Sequential substitutions in a designed binder to a bacterial DUF5615 domain-containing protein

The target is a DUF5615 domain-containing protein from Bacteria, modelled here as the following sequence, which may be a single domain of it: MHLLVDQNIPPQVADELVTLRYQASHVGRLGMARADDSEIIRYAEVHRMVLVTQDLGIALKMPQRHFGLITLRKVPVPQMATAISDMLQDLAAAGISLENAFITIEPGRYRLHAP

The binder from which the substitutions begin has this sequence: MKVSEREIARIKELMQEMLRRLKRDDDADAVGLLYGFKMKLREAIRRGTLDARRIRDMMREAIENYDRLEDEDERKRTLERAIEELIRRL

Backbone model:
């Protein structure tokens, strides 16, 4: 699993995810700081990445098949990486794949939205 | 290439639920429902069982308008209007 962290999330969150033993890349460090949603979605599709963002609207642009979308809502920056990690551990324990999944994370909870 | 009446009724029910969630200020749930609907619509178009290209074009336009806006209240109203128009045209 490889997480692609969007420009609207600070790069330190990607660093913290790596410390938690996830593969994570930040779009700003890939030279994509100015990329639009379509470019970021296509990059994630080509490289089989899970897209991580704060924008709800990107969910409506996702292709039918993708490797996962995680949207953080009102989560303070210091808590973002652990919130993502806790959710990923829950899904793994439940045997739930991120393929084609849209997940929203808020303080204290997450929701998996069915396709 | 016609959408069955039963399928249209389910689409309308789903869209009405999306409106109720937007009015309760639960935009994450509303977007989540719309995400699921879009995926089912694409599947039906891919199988050729639905003349859904018109509906898809209407939804694509609504999404583009939503993305252009910065104000969250105006963004929600744009989704509401698009959903209401889809319900009316179904």
């Amino acid at each position: 699993m490889h997480l692609l962290v969007d420009q609207n999330i600070p790069p330190q969150v990607a660093d913290e995810l790596v410390t938690l033993r996830y593969q994570a890349s930040h779009v700003g460090r890939l030279g994509m700081a100015r990329a639009d949603d379509s470019e970021i979605i296509r990059y994630a599709e080509v490289h089989r990445m899970v897209l991580v963002t704060q924008d709800l609207g990107i969910a409506l642009k996702m292709p039918q098949r993708h490797f996962g979308l995680i949207t953080l809502r009102k989560v303070p920056v210091p808590q973002m990486a652990t919130a993502i990690s806790d959710m990923l551990q829950d899904l793994a324990a439940a045997g739930i794949s991120l393929e084609n999944a849209f997940i929203t994370i808020e303080p204290g909870r997450y929701r998996l939205h069915a396709p | 290439m016609k959408v069955s009446e039963r399928e249209i009724a389910r689409i309308k029910e789903l869209m009405q639920e999306m409106l109720r969630r937007l009015k309760r200020d639960d935009d994450a749930d509303a977007v989540g429902l719309l995400y699921g609907f879009k995926m089912k619509l694409r599947e039906a178009i891919r199988r050729g069982t639905l003349d859904a290209r018109r509906i898809r074009d209407m939804m694509r336009e609504a999404i583009e308008n939503y993305d252009r806006l910065e104000d969250e209240d105006e963004r929600k109203r744009t989704l509401e209007r698009a959903i209401e128009e889809l319900i009316r045209r179904l």

All structures and all effects described here are computed, the effects from scores of the modelled interfaces, and none has been measured by experiment.

The first mutant is V31A. V31 lies on helix 2 of the binder, where its side chain rests against the target's L56, L60 and F102. The mutant is inferior to the parent by the score, so V31 stays. The model does not settle on a trustworthy placement for the altered binder, so new contacts cannot be read. A likely reason is size: alanine is nonpolar like valine but offers less surface to the target's leucines and F102.

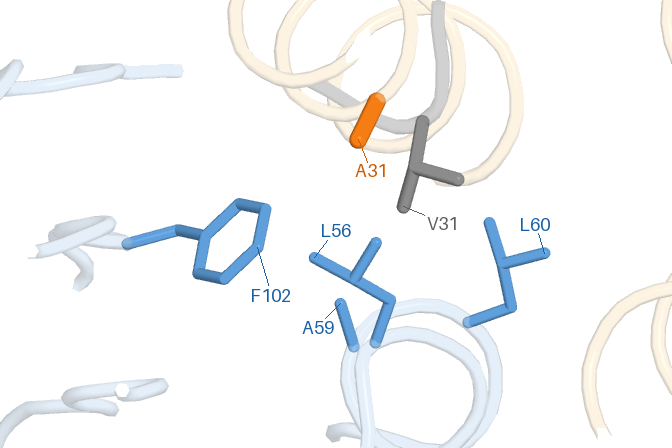
Close-up of V31A, with the old side chain in gray, the new one in orange and the target's L56, A59, L60 and F102 in blue. Dashes in these pictures mark polar contacts in a single prediction; a bond that most other predictions lack is treated as absent in the text.

The next mutant, A28Q/M39L, changes two positions on helix 2. In the parent, A28 sits against the target's L56 and T104, while M39 lies along the target's Q64 and P115. The double mutant ranks lower, and the parent is retained. No reliable pose is available for either new side chain. Glutamine is larger and more polar than alanine, which may suit the spot beside L56 poorly, but the two substitutions are not separated and M39L may contribute as well.

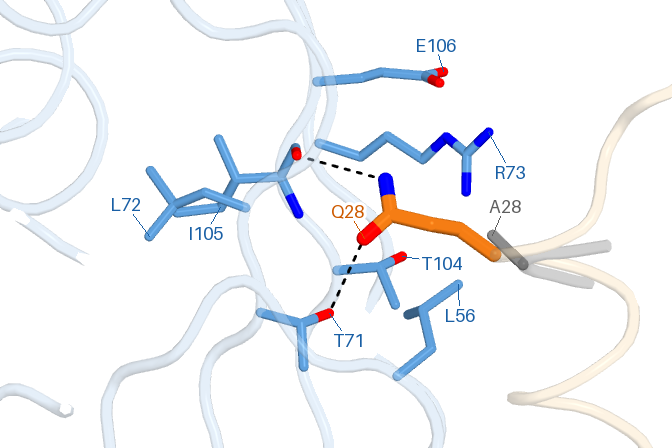
Close-up of A28Q, with the target's L56, T71, L72, R73, T104, I105 and E106 drawn.

Y35R/R46G also falls on helix 2. Y35 contacts the target's A59 and F102, and its side chain hydrogen-bonds to H66 and to the backbone of N100; R46 only grazes the target's Q64. In the prediction this mutant comes out behind, and the parent does not change. Where the new residues would sit is uncertain. Arginine is polar and charged but has no aromatic ring to lay against F102, which probably matters more than the light touch at position 46, though the pair is tested only together.

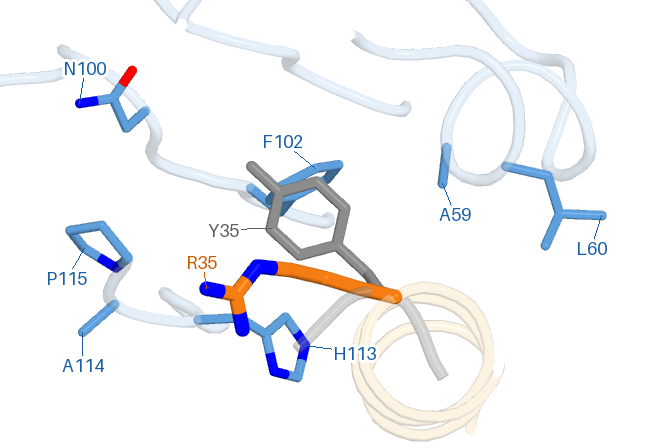
Close-up of Y35R, with the target's A59, L60, N100, F102, H113, A114 and P115 drawn.

Y66D/A82S moves to helices 3 and 4. Y66 leans on the target's G57, and A82 has no lasting contact with the target. By the score the mutant is superior, and it becomes the parent. Neither D66 nor S82 holds a steady contact with the target. The salt bridge from the binder's D26 to the target's R111 disappears, as do D27's contact with L56 and its salt bridge with R73; D26 now pairs with R73 instead. The contacts therefore do not explain the gain, and nothing shows which substitution brings it.

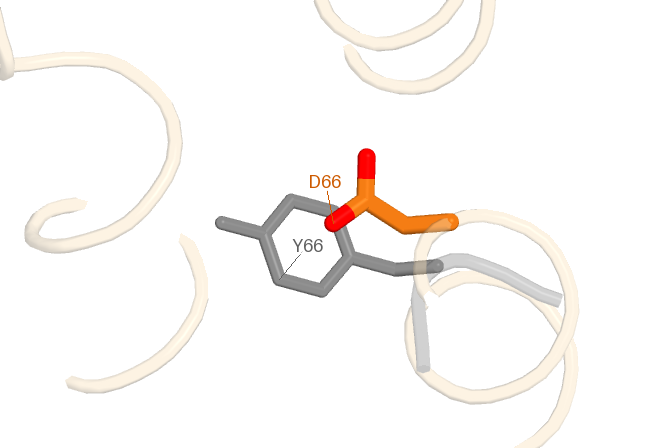
Close-up of Y66D, with the old binder laid onto the new pose and no target residue close enough to be drawn.

Y35Q/G36Y alters neighbors on helix 2. Y35 still touches the target's A59 and F102 and hydrogen-bonds to H66 and the backbone of N100, while G36 brushes A114 and P115. The mutant ranks far lower, so both residues are kept. The new side chains have no dependable placement. Glutamine can hydrogen-bond but lacks an aromatic ring, and tyrosine brings much more bulk than glycine; either change could be costly, and their shares cannot be told apart.

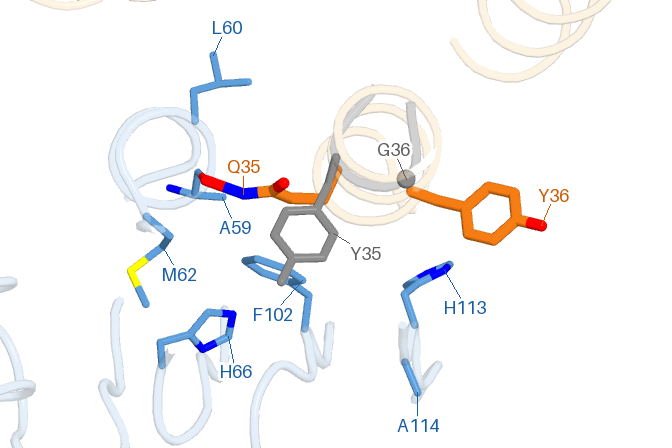
Close-up of Y35Q and G36Y, with the target's A59, L60, M62, H66, F102, H113 and A114 drawn.

V31W/G32S returns to the middle of helix 2. In the current parent, V31 presses against the target's L56 and F102, and G32 makes slight contact with F102 and H113. The prediction puts this mutant far behind, and the parent stands. Its pose is too uncertain to describe. Tryptophan is nonpolar enough for these neighbors but far larger than valine, so crowding is a plausible cause; the added serine may also play a part.

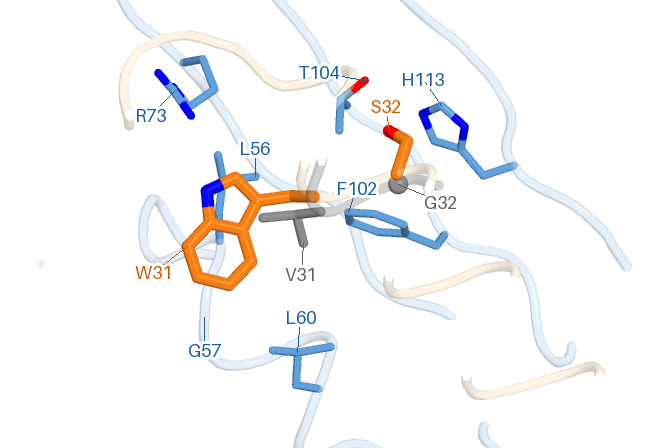
Close-up of V31W and G32S, with the target's L56, G57, L60, R73, F102, T104 and H113 drawn.

D26K/D29F replaces two acidic residues. D26, in the loop before helix 2, forms a salt bridge with the target's R73, and D29, on helix 2, forms one with R111. The mutant is far inferior by the score, and the aspartates remain. No firm new contacts can be assigned. The substitutions remove both negative charges and set a positive lysine near target arginines, which is likely to be unfavorable, although the effect of each change is unknown.

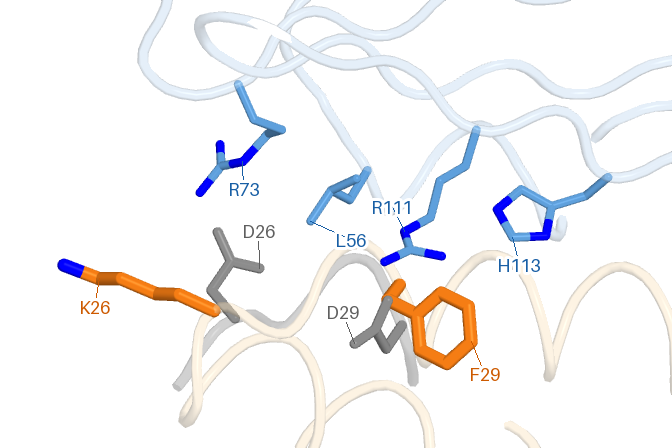
Close-up of D26K and D29F, with the target's L56, R73, R111 and H113 drawn.

A28I/Y35R combines a new substitution with one already seen in other company. A28 contacts the target's L56 and T104; Y35 meets A59 and F102 and hydrogen-bonds to H66 and the backbone of N100. This mutant, too, ranks far below the parent, which carries on unaltered. The model gives no secure position for I28 or R35. The loss of the tyrosine's ring is again a reasonable suspect, but the bulkier isoleucine at 28 cannot be excluded.

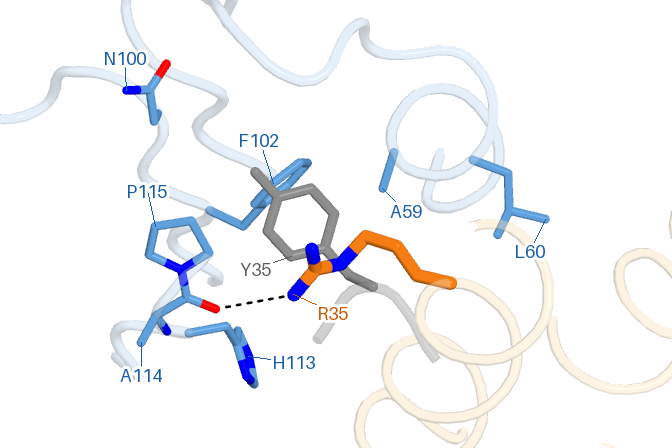
Close-up of Y35R, with the target's A59, L60, N100, F102, H113, A114 and P115 drawn.

R68G is a single substitution on helix 3. R68 has no steady contact with the target. Even so, the mutant comes out far behind in the prediction, and R68 is kept. The predicted pose is no longer trustworthy, so nothing can be said of how G68 lies relative to the target. The parent's contacts offer no explanation for so large a drop.

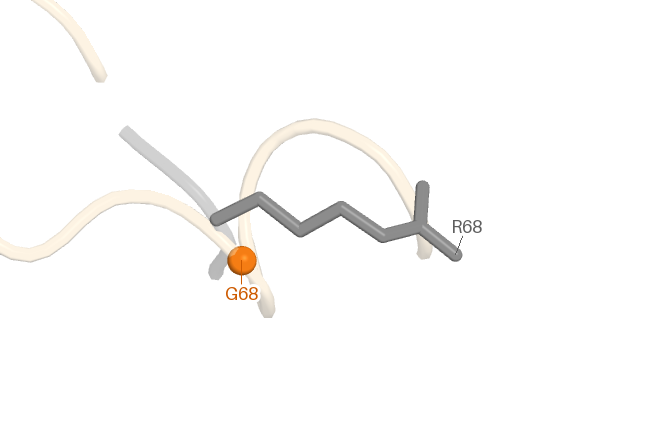
Close-up of R68G, with the variant laid onto the earlier design's pose and no target residue close enough to be drawn.

D26L/D29K changes the acidic pair in another way. D26 is bridged to the target's R73 and D29 to R111. By the score this mutant is far inferior, leaving the parent in place. Its interface cannot be read with confidence. Leucine has no charge to offer R73, and lysine would bring a positive charge toward R111, so lost attraction and added repulsion are the probable causes, without a way to weigh one against the other.

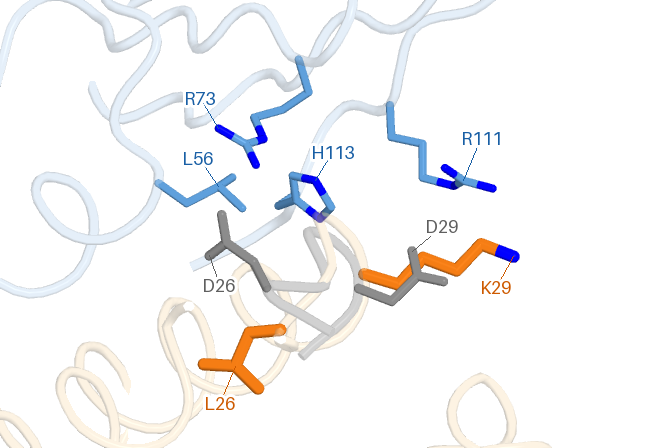
Close-up of D26L and D29K, with the target's L56, R73, R111 and H113 drawn.

A28R/V31I places two larger side chains on helix 2. A28 borders the target's L56 and T104, and V31 lies against L56 and F102. The mutant ranks far lower and is not carried forward. Neither R28 nor I31 has a well-defined pose. Arginine is long and positively charged, and this part of the target already holds several arginines, so R28 is a likely source of trouble; isoleucine is a milder change, but its effect is not isolated here.

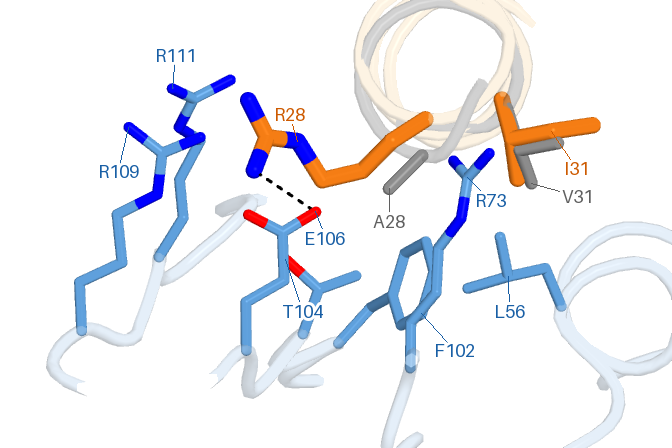
Close-up of A28R and V31I, with the target's L56, R73, F102, T104, E106, R109 and R111 drawn.

In D26E/K40M, the loop position keeps its negative charge while helix 2 loses a positive one. D26 forms its salt bridge with the target's R73, and K40 rests on P115. The mutant falls far behind the parent in the prediction, so D26 and K40 both stay. The new contacts are unresolved. Glutamate is longer than aspartate, so charge alone may not satisfy position 26, but K40M could equally be responsible.

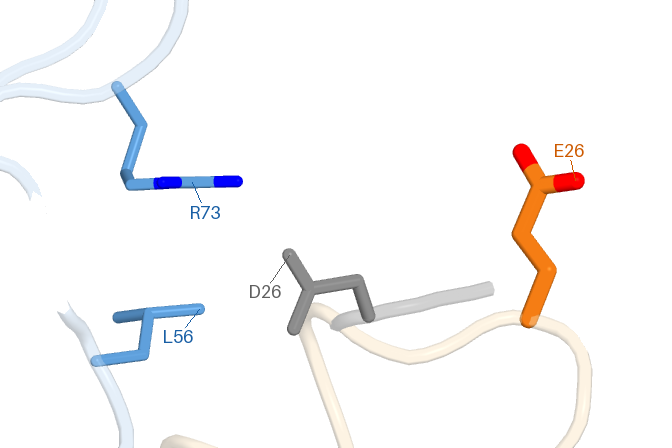
Close-up of D26E, with the variant laid onto the earlier design's pose and the target's L56 and R73 drawn.

K38N/R68G pairs a helix 2 substitution with the glycine tested alone earlier. K38 lies against the target's L60, and its side chain hydrogen-bonds to the backbone of M62; R68 has no steady contact with the target. The mutant is far superior by the score and becomes the new parent. N38 now only skims L60, and G68 stays clear of the target, while the binder's M15, on helix 1, gains a nonpolar contact with L60. That contact may help, but it hardly accounts for so large a gain. R68G alone ranks far lower, so it is not sufficient; K38N alone is untested.

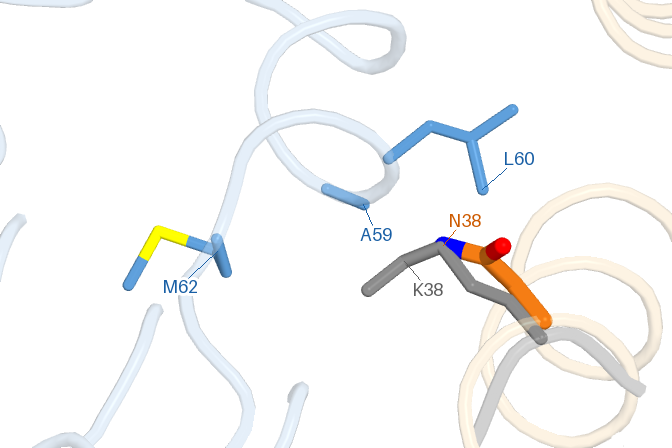
Close-up of K38N, with the target's A59, L60 and M62 drawn.

G36V is a single substitution on helix 2. In the new parent, G36 does little more than brush the target's P115. The mutant ranks higher, and V36 is carried forward. The valine now lies against the target's H113. Elsewhere, A28 loses its contact with L56, and D29 comes near the target's E106, a pairing of like charges. The likely benefit is that valine supplies a modest nonpolar side chain where glycine has none, enough to outweigh those changes.

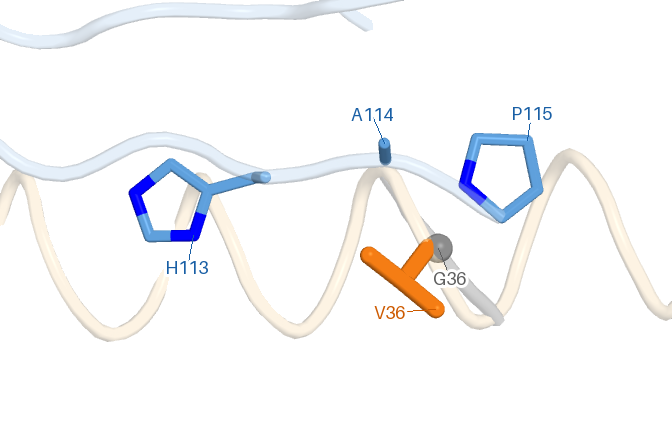
Close-up of G36V, with the target's H113, A114 and P115 drawn.

D26H/V31I tests the loop and helix 2 together. D26 now forms salt bridges with the target's R73 and K74, and V31 contacts L56 and F102. The mutant is far inferior by the score, and the parent holds. H26 merely grazes R73, while I31 keeps the contacts of V31. Y35 gains a contact with P115, and the like-charge approach of D29 to E106 is relieved. Losing the negative charge opposite R73 and K74 is the likelier cause, though the isoleucine is not cleared.

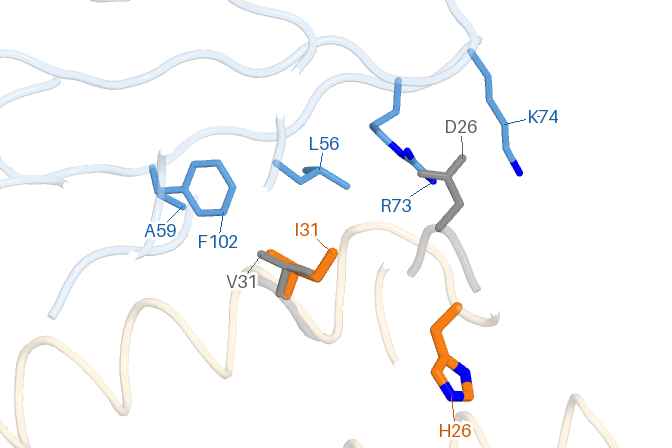
Close-up of V31I and D26H, with the target's L56, A59, R73, K74 and F102 drawn.

L19F/D29E spans helices 1 and 2. L19 sits against the target's G57 and L60. D29 lies on R111 and forms salt bridges with R109 and R111, with E106 uncomfortably near. The prediction places the mutant behind the parent, which is retained. F19 keeps the leucine's contacts and adds L56, but M15 loses L60. E29 keeps its contact and salt bridge with R111 but no longer pairs with R109. That lost charge pairing may explain the lower rank, though L19F could also contribute.

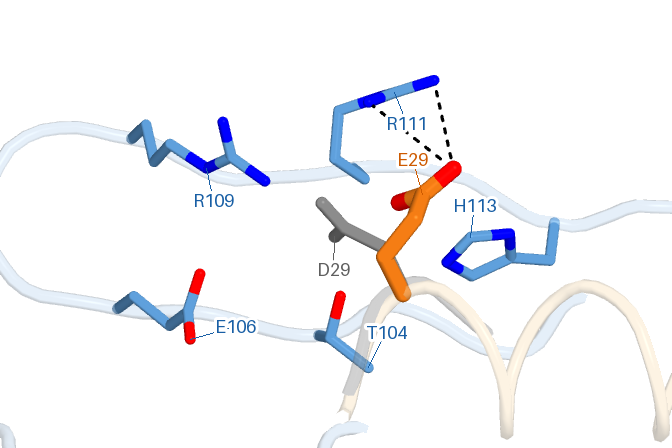
Close-up of D29E, with the target's T104, E106, R109, R111 and H113 drawn.

G32N/Y35L lies on helix 2. G32 lightly touches the target's F102 and H113; Y35 covers A59, F102 and H113 and hydrogen-bonds to H66 and the backbone of N100. The mutant ranks far lower, and both parental residues remain. No credible pose emerges for the new side chains. Leucine is nonpolar but can form no side-chain hydrogen bond, so it cannot replace what tyrosine does for H66 and N100. The larger, polar asparagine at 32 may add to the loss.

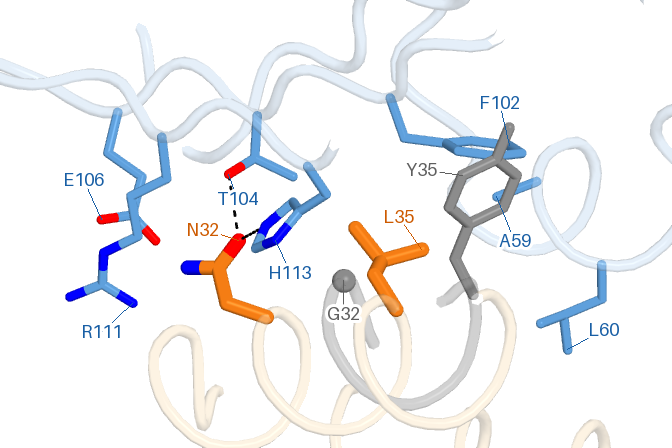
Close-up of Y35L and G32N, with the target's A59, L60, F102, T104, E106, R111 and H113 drawn.

L19N/D26G again joins helix 1 with the loop. L19 contacts the target's G57 and L60, and D26 bridges R73 and K74. This mutant is far behind in the prediction, and the parent is unchanged. N19 still touches L60 and its side chain hydrogen-bonds to the backbone of G57, but G26 only skims L56 and R73, and M15 loses L60. D66 picks up a salt bridge with R111. The probable cost is the missing charge at 26, perhaps with less nonpolar cover over L60; the two are not separated.

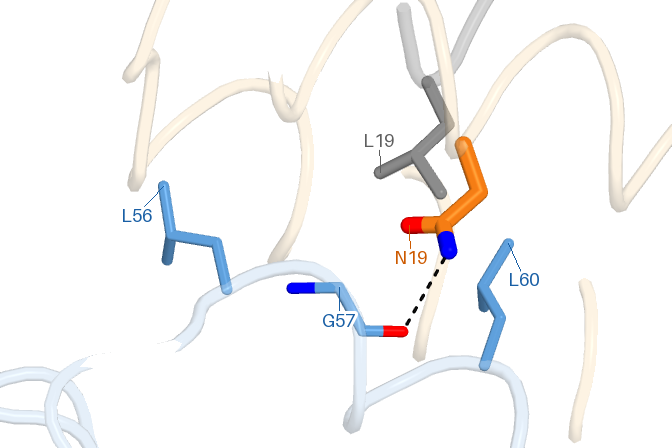
Close-up of L19N, with the target's L56, G57 and L60 drawn.

E43F is a single substitution near the far end of the helix 2 contact surface. E43 has no steady contact with the target. The mutant is inferior by the score, and E43 is kept. F43 makes only a faint contact with the target's Q64, while the hydrogen bond from the backbone of M39 to Q64 is lost. The like-charge approach of D29 to E106 also disappears, which should help rather than hurt. A large nonpolar ring beside a polar glutamine probably gains little here.

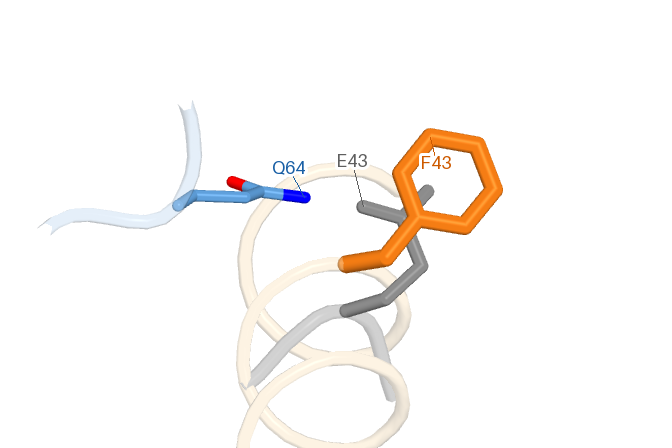
Close-up of E43F, with the target's Q64 drawn.

The best design overall is therefore the G36V mutant, which also carries Y66D, A82S, K38N and R68G. It ranks far higher than the starting binder, and its modelled interface is predicted with confidence. Its sequence is: MKVSEREIARIKELMQEMLRRLKRDDDADAVGLLYVFNMKLREAIRRGTLDARRIRDMMREAIENDDGLEDEDERKRTLERSIEELIRRL

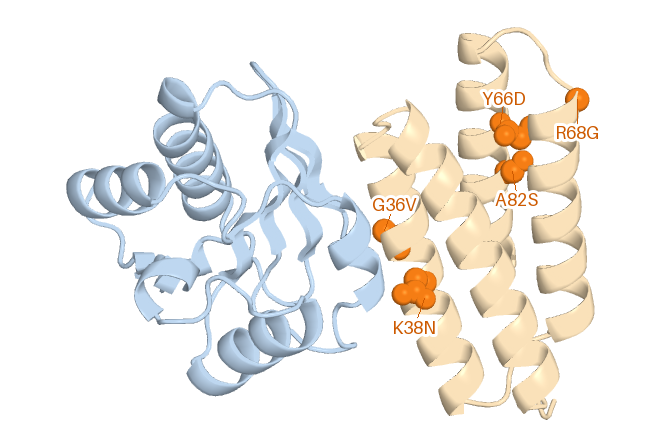
The whole final complex, with the target in pale blue, the binder in pale orange and the side chains that differ from the start shown as orange spheres.

Taken together, the predictions favor a binder whose helix 2 lies across the target with a nonpolar center and an acidic end. At position 35 they favor tyrosine, whose ring meets A59, F102 and H113 while its side chain hydrogen-bonds to H66 and the backbone of N100; arginine, glutamine and leucine all rank lower there, though always alongside another substitution. Position 31 suits valine against L56 and F102: alanine alone ranks lower, and tryptophan and isoleucine do so only in combinations. Position 28 appears to want a small residue, with the same reservation. Position 36 gains from valine against H113, whereas tyrosine there is tested only together with the loss of Y35.

Toward the target's basic patch, the predictions favor aspartate at 26, facing R73 and K74, and at 29, facing R109 and R111. Neutral or positive replacements at these positions are best avoided, and even glutamate does not rank higher in the pairs tested. Around L60, nonpolar side chains at 15, 19 and 34 fit the surface, while M39 and R42 line the stretch from M62 to Q64. Asparagine at 38 is favored only as tested, together with glycine at 68, a glycine that ranks far lower without it. Finally, residues with no steady contact still deserve care: E43F and R68G each lower the rank on their own, so a position that looks idle in the model is not necessarily free to change.